# Side-chain changes in a nanobody designed against an mRNA interferase

Target, an mRNA interferase from the Patescibacteria group: MKPGDIWIVHIPELGTHEQSGVRPAVIVASVTKTIVTIIPCTSNKAALRFPFTLSITPTEKNGLTSTSIALIFHIRAIDTSLLKKKAGELSKKDFASIKKEARKLIG

Starting nanobody: QVQLQESGGGLVQAGGSLRLSCVASGRISSNDFMVWFRQAPGKERKFVAAIVLRQILYAESVKGRFTISRDNAKNTVHLQMNSLKPEDTAVYYCHSLTEFGDESYWGKGTQVTVSS

In silico complex, binder last:
């Protein structure tokens, strides 16, 4: 996997049923061979009302099936074992937009 | 299920202060987004302030006058509004988004009226 890839990930949520954490995620960086930094996505368009979110339109190359909202605020490191399937790759433009927004979180 | 209830609205003179509260019933995580919106008569709802974890954001029109804070022990988010202006007159809504964006909830709103 490489920066800008989209993978289906399983991120367990506290107090929820076992399927609630399955979602697309943007690969931001490989930290080690077993740890990767990701930005999770949601299909809930209401998320766009919130700061540090960006809409990603589906394309054949990125592998998304519906408009997905990157939850940039929730950027996090995860174990690569949570990466289940590669869905595709972001365009350079979309990945650049995500990185620009993510830099605003660094103080 | 989460229900949000706002309180603290009312009538105040320009230059005055109000403190709004939004109490959540049900499970709220510090990872959830908590946001204040406002809607002036005949206008769309507009972003005011947001808090998630340690990140706080304000609309430019309220920076320096409004302060958002969260009390996780009480499942409550506050909006301290100082130096109020007539243009701050609106219904103020509390809005939450779960950490992974699967669910969102709106409160019923509280009226703030700032007289000149």
């Amino acid at each position: 996997m490489k920066p800008g890839d989209i993978w289906i990930v399983h991120i367990p949520e506290l107090g929820t049923h076992e399927q609630s954490g399955v979602r697309p995620a943007v690969i931001v960086a490989s930290v080690t061979k077993t740890i990767v930094t990701i930005i999770p996505c949601t299909s809930n368009k209401a998320a766009l009302r919130f700061p540090f979110t960006l809409s990603i339109t589906p394309t054949e190359k990125n592998g998304l099936t519906s408009t997905s909202i990157a939850l940039i605020f929730h950027i996090r490191a995860i174990d690569t074992s949570l990466l289940k399937k590669k869905a595709g790759e972001l365009s350079k433009k979309d990945f650049a937009s995500i990185k620009k927004e993510a830099r605003k979180l660094i103080g | 299920q989460v229900q949000l209830q706002e309180s603290g609205g009312g009538l105040v003179q320009a230059g005055g202060s109000l403190r709004l509260s939004c109490v959540a019933s049900g499970r709220i995580s510090s990872n959830d987004f908590m946001v204040w919106f406002r809607q002036a008569p005949g206008k769309e709802r507009k972003f005011v302030a947001a808090i998630v974890l340690r990140q706080i954001l304000y609309a430019e029109s309220v920076k320096g006058r409004f302060t958002i804070s969260r009390d996780n022990a009480k499942n409550t988010v506050h909006l301290q509004m100082n130096s109020l202006k007539p243009e701050d007159t609106a219904v103020y809504y509390c809005h939450s988004l779960t950490e992974f964006g699967d669910e969102s909830y709106w409160g019923k709103g509280t009226q703030v009226t700032v007289s000149s």

The site centers on a nonpolar target patch of F50, P51, F52 and F73, met by all three CDRs. CDR3 also reaches a more polar target region around E13, R23, T42, N44 and R76, while the binder's framework rests against target R49. Numbering is sequential along each chain.

All structures and binding effects come from computer models, not measurements. Each variant is compared with the parent sequence, the best design up to that point.

## F33D

Binder F33, in CDR1, lies against target F50, F73 and H74. Placed in the parent sequence, F33D shifts predicted binding unfavorably. No reliable pose emerges, plausibly because aspartate brings a charge to an aromatic surface that cannot replace its surrounding water.

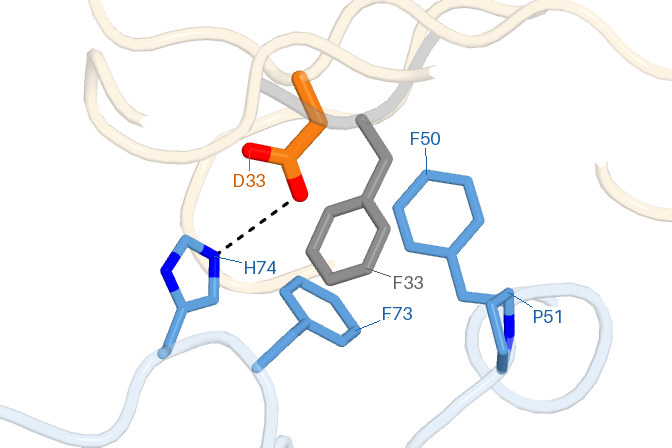
F33D is shown with the old side chain in gray, the new one in orange, and target F50, P51, F73 and H74 in blue. The close-ups each come from a single predicted structure, whose polar contacts are dashed; the text counts only contacts that most of the models share.

## L97F + E103D

In CDR3, binder L97 contacts target A47 and F50, while E103 only grazes target N44. With L97F + E103D installed, the nanobody is predicted to be an inferior binder. Its placement is uncertain, and this pairing cannot separate the two mutations' effects.

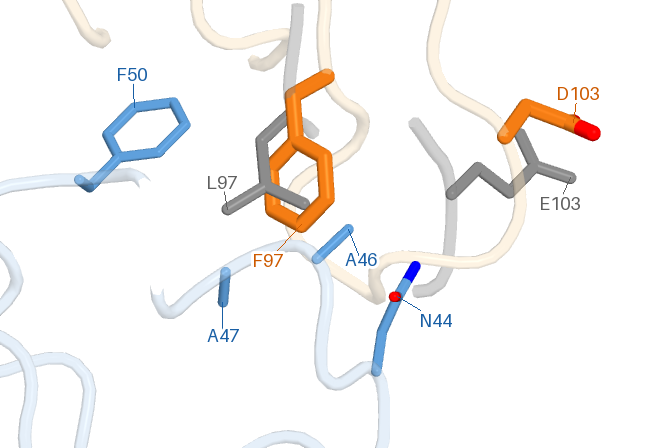
L97F + E103D is shown with target N44, A46, A47 and F50.

## D102P

Binder D102, in CDR3, forms a salt bridge with target R23 but sits near the like-charged E13. In the modelled complex, the D102P variant binds less favorably than the parent sequence. Its contacts cannot be assigned, but proline removes the charge that pairs with R23 and may distort the loop.

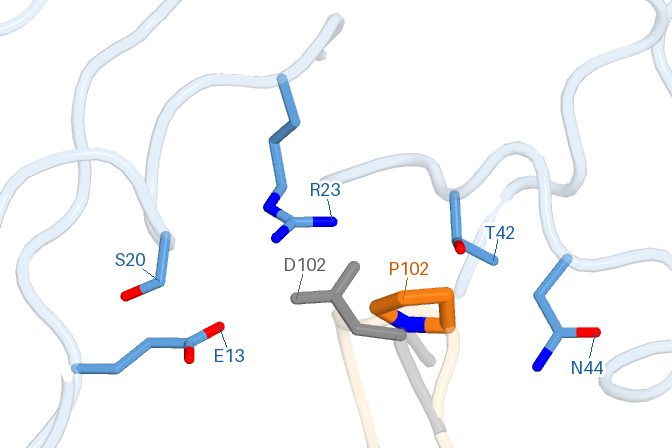
D102P is overlaid on the parent pose near target E13, R23, T42 and N44.

## G101S

The backbone of binder G101, in CDR3, hydrogen-bonds to target T42 and N44. G101S moves computed binding in an unfavorable direction. The variant has no dependable pose; this close backbone approach may require glycine's small size or flexibility.

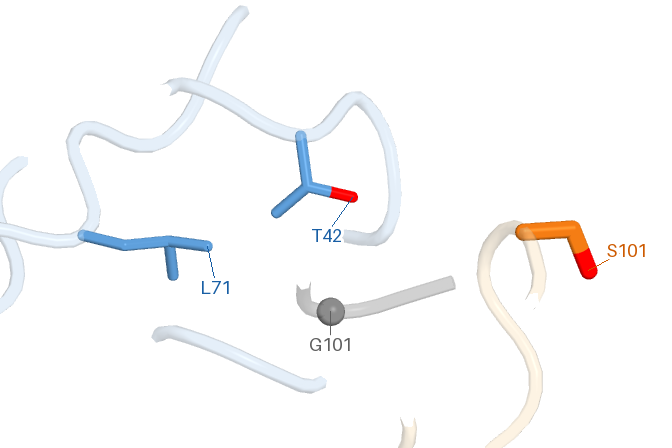
G101S is overlaid on the parent pose beside target T42 and L71.

## L97F

Here binder L97, which touches target A47 and F50, changes alone. With L97F installed, the nanobody is expected to bind less well. The binding geometry is unresolved, but this mutation is unfavorable even without E103D, perhaps because the ring is too bulky.

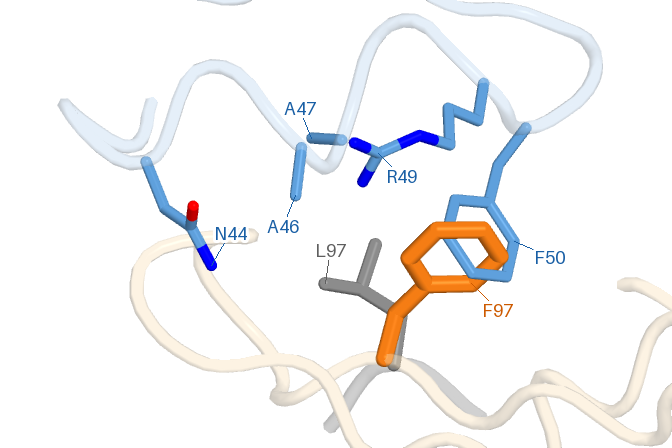
L97F is overlaid on the parent pose near target A47, R49 and F50.

## L97I

L97I replaces the same binder leucine, against target A47 and F50, with its isomer. In the model, this variant binds less favorably than the parent sequence. It cannot be placed with confidence. Because size and nonpolar character are preserved, side-chain shape appears to matter.

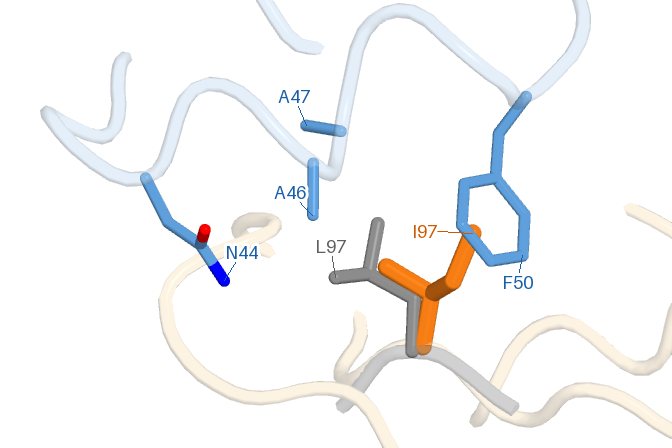
L97I is overlaid on the parent pose near target N44, A46, A47 and F50.

## G101Q

G101Q adds a long polar side chain where the binder's backbone bonds to target T42 and N44. The mutation weakens predicted binding. Again no trustworthy pose results, and the agreement with serine suggests that this position tolerates side chains poorly.

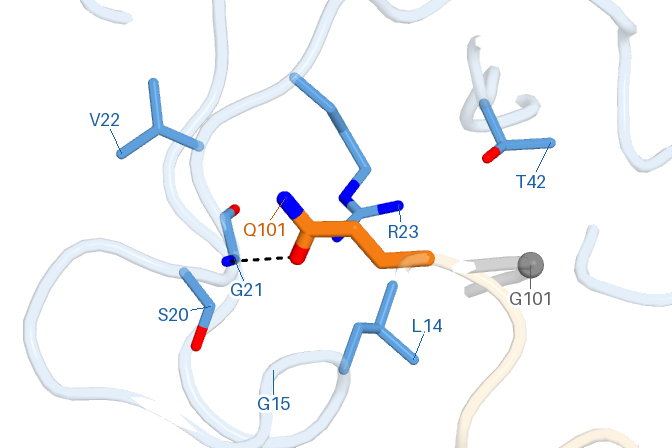
G101Q is shown with target L14, S20, R23 and T42.

## F100K

Binder F100, in CDR3, nestles among target I11, E13, R23, P40 and R76, with a backbone hydrogen bond to R23. With F100K installed, the design is predicted to be a poorer binder. Its new contacts are uncertain. Lysine probably loses the ring's broad packing while bringing positive charge near the target's arginines.

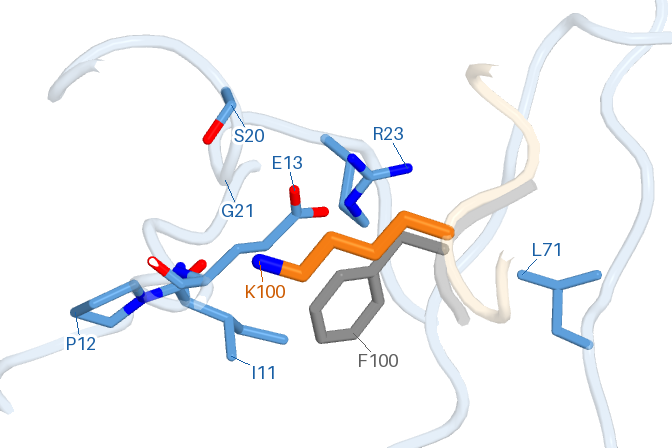
F100K is overlaid on the parent pose near target I11, E13, R23 and L71.

## S104D

Binder S104, in CDR3, makes only glancing contact with target N44 and A46. In the computed complex, the S104D variant binds more favorably than the parent sequence, until now the starting design, and replaces it.

D104 hydrogen-bonds to target N44 and rests on A46, so the carboxylate probably secures a loose edge of the interface. Elsewhere, binder V52 gains target P51, and binder Q55 moves from target F73 to F52 and L105. Binder N31 loses its bond to target H74, and binder F33 leaves target F50.

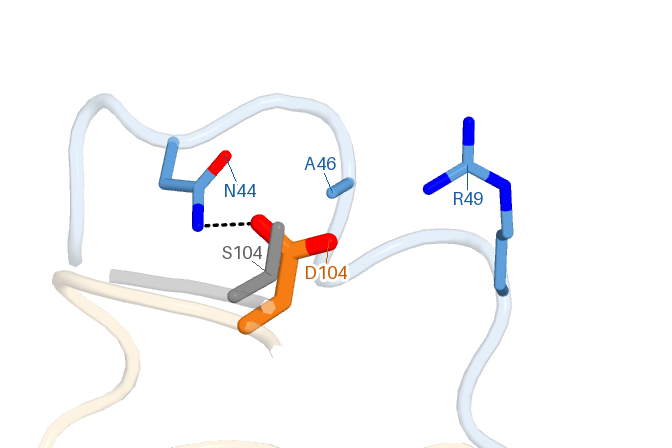
S104D is shown with target N44, A46 and R49.

## F33A + L57R

Binder F33 now touches target F73, and binder L57, in CDR2, covers target P51 and F52. Introduced into the parent sequence, F33A + L57R shifts predicted binding favorably, and both mutations are carried forward.

A33 contacts target F50 as well as F73, while R57 retains the leucine's partners. Alanine may let the aromatic patch sit closer, and arginine's long stem can pack much as leucine does. Neither mutation can be credited individually.

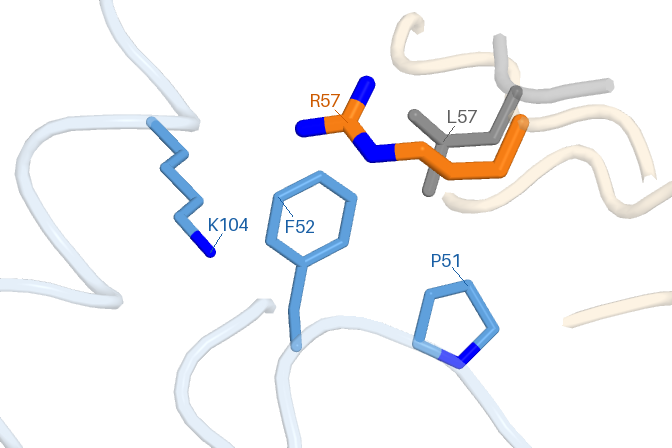
L57R is shown with target P51, F52 and K104.

## E99R

Binder E99, in CDR3, forms a salt bridge with target R76 and meets H74 through packing and a backbone hydrogen bond. With E99R installed, the nanobody is predicted to be a superior binder and becomes the parent sequence.

R99 gives up those contacts to lie against target L14. Binder F100 also gains L14 while losing its packing on target R23, and binder D104 loses a salt bridge to target R49. Covering the nonpolar L14 may outweigh the lost charge pairs, though the contacts explain the gain only partly.

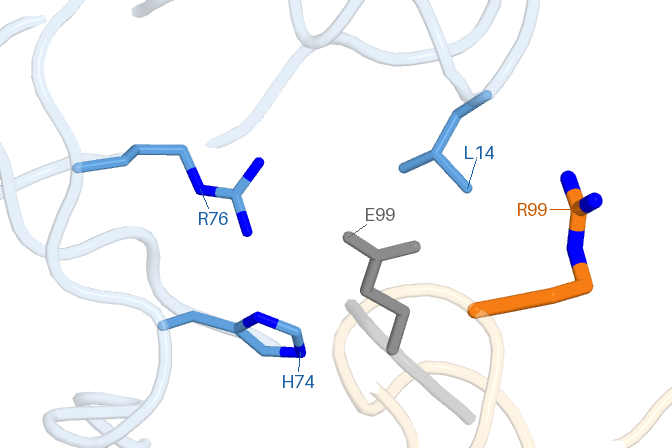
E99R is shown with target L14, H74 and R76.

## V52A

Binder V52, in CDR2, touches target P51 and F73. In the model, the V52A variant binds about as favorably as the parent sequence, which is retained. A52 keeps only F73, while binder N31 gains contact with target H74, possibly offsetting the loss.

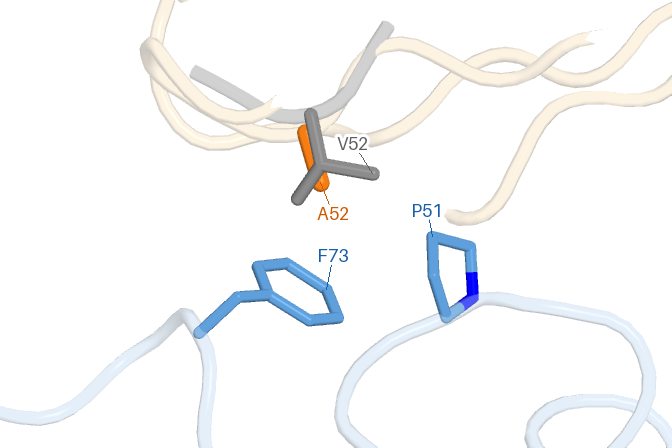
V52A is shown with target P51 and F73.

## D102E

Binder D102 now pairs with target R23 and hydrogen-bonds to T42. D102E leaves predicted binding about where it was and is not adopted. E102 keeps the salt bridge and trades target T42 for packing on L14, while binder D104 regains target R49. Taken with the proline result, this suggests that negative charge matters more here than exact length.

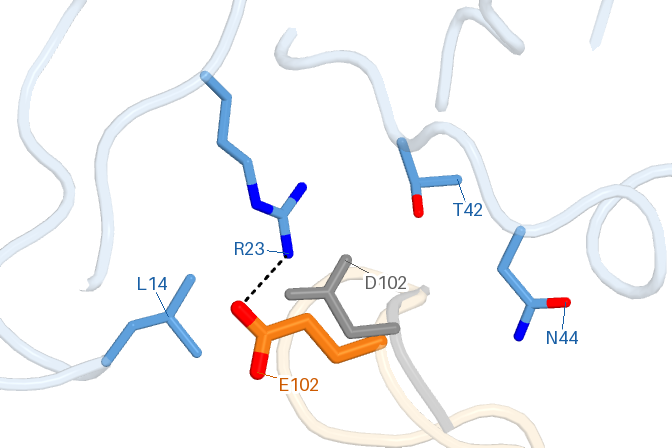
D102E is shown with target L14, R23, T42 and N44.

## L97N

In the current parent sequence, binder L97 spans target A47, F50 and F73. With L97N installed, the design is expected to be a far inferior binder. N97 retains only F50. Binder H95 and D104 lose packing on target R49 and A46, respectively, although binder F100 gains target P40. A polar amide is probably a poor filler for this nonpolar space.

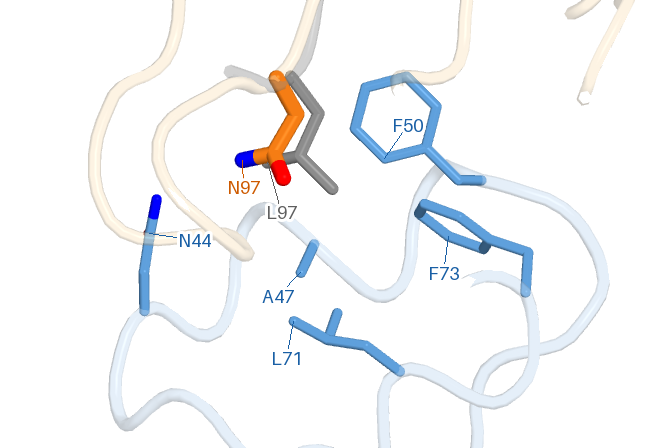
L97N is shown with target A47, F50, L71 and F73.

## F100W

Binder F100 now contacts target I11, E13, L14, H74 and R76. In the modelled complex, the F100W variant binds less favorably than the parent sequence. W100 exchanges target L14 for P40, hydrogen-bonds to E13 and makes a backbone bond to R23.

The larger ring appears to displace its neighbors. Binder A33 and L97 lose target F73, and binder R99 leaves target L14, bonding to H74 and approaching the like-charged R76. These costs may exceed the value of the added hydrogen bonds.

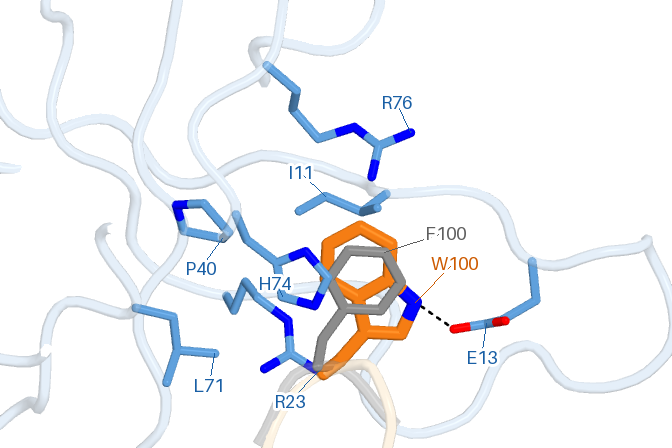
F100W is shown with target I11, E13, R23, P40, H74 and R76.

## V52A + Q55R

Binder V52 touches target P51 and F73, while its CDR2 neighbor Q55 lies against target F52 and L105 and hydrogen-bonds to the L105 backbone. V52A + Q55R shifts predicted binding sharply for the worse.

A52 loses P51, R55 keeps the glutamine's contacts, and binder D104 regains target R49, none of which explains so large a drop. Since V52A alone is roughly neutral, Q55R is implicated, either by itself or in combination.

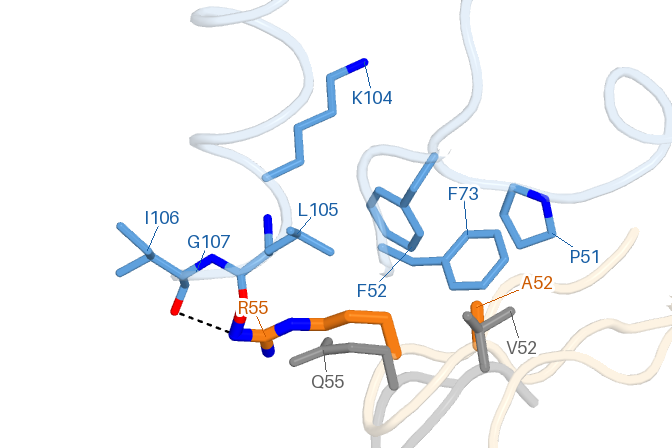
V52A + Q55R is shown with target P51, F52, F73, K104 and L105.

## V52R

V52R puts a long, charged side chain where the binder's valine meets target P51 and F73. With it installed, the nanobody is predicted to be a much poorer binder.

R52 still touches target F73 and hydrogen-bonds to its backbone and to H74, but sits near target R76. Binder F47 gains target P51, yet binder Q55 loses target F52 and its bond to L105, and binder H95 loses target R49. Charge repulsion and crowding are likely causes.

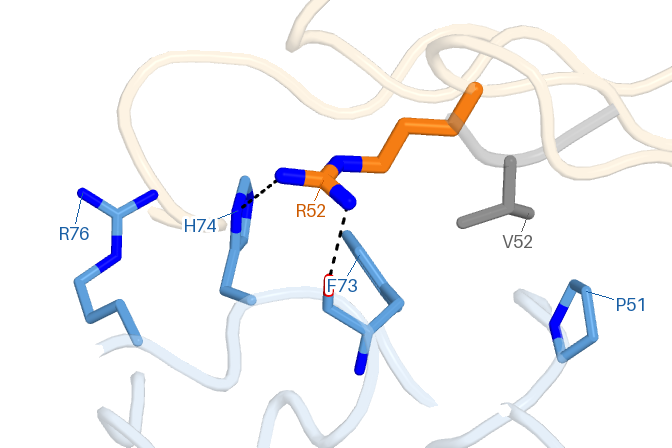
V52R is shown with target P51, F73, H74 and R76.

## F33A + L57R + E99R + S104D

The best design carries these four mutations. Its modelled interface is confident, and its predicted binding is far better than that of the starting nanobody.

Final sequence: QVQLQESGGGLVQAGGSLRLSCVASGRISSNDAMVWFRQAPGKERKFVAAIVLRQIRYAESVKGRFTISRDNAKNTVHLQMNSLKPEDTAVYYCHSLTRFGDEDYWGKGTQVTVSS

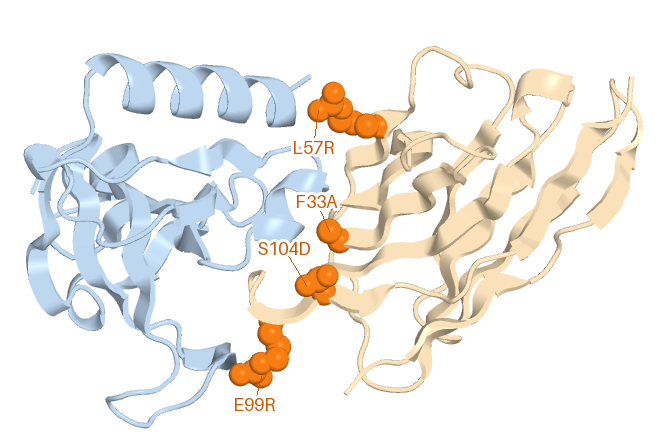
The final complex shows the target in pale blue and the binder in pale orange, with the F33A, L57R, E99R and S104D side chains as orange spheres.

The predictions favor a closely fitted CDR3: leucine at 97 against target A47, F50 and F73, phenylalanine at 100 against target I11 and L14, and glycine at 101 for backbone bonds to target T42 and N44. Around this core, they favor arginine at 99 against target L14, either acidic residue at 102 for target R23, and aspartate at 104 for target N44.

Over the target's nonpolar patch, the models favor binder alanine 33 together with arginine 57, valine or alanine at 52, and glutamine at 55 reaching target L105. Framework F37 and W106 flank target R49 but remain untested. The predictions argue against aspartate at 33, reshaped or polar residues at 97, lysine or tryptophan at 100, side chains at 101, proline at 102, and arginine at 52 or, probably, 55.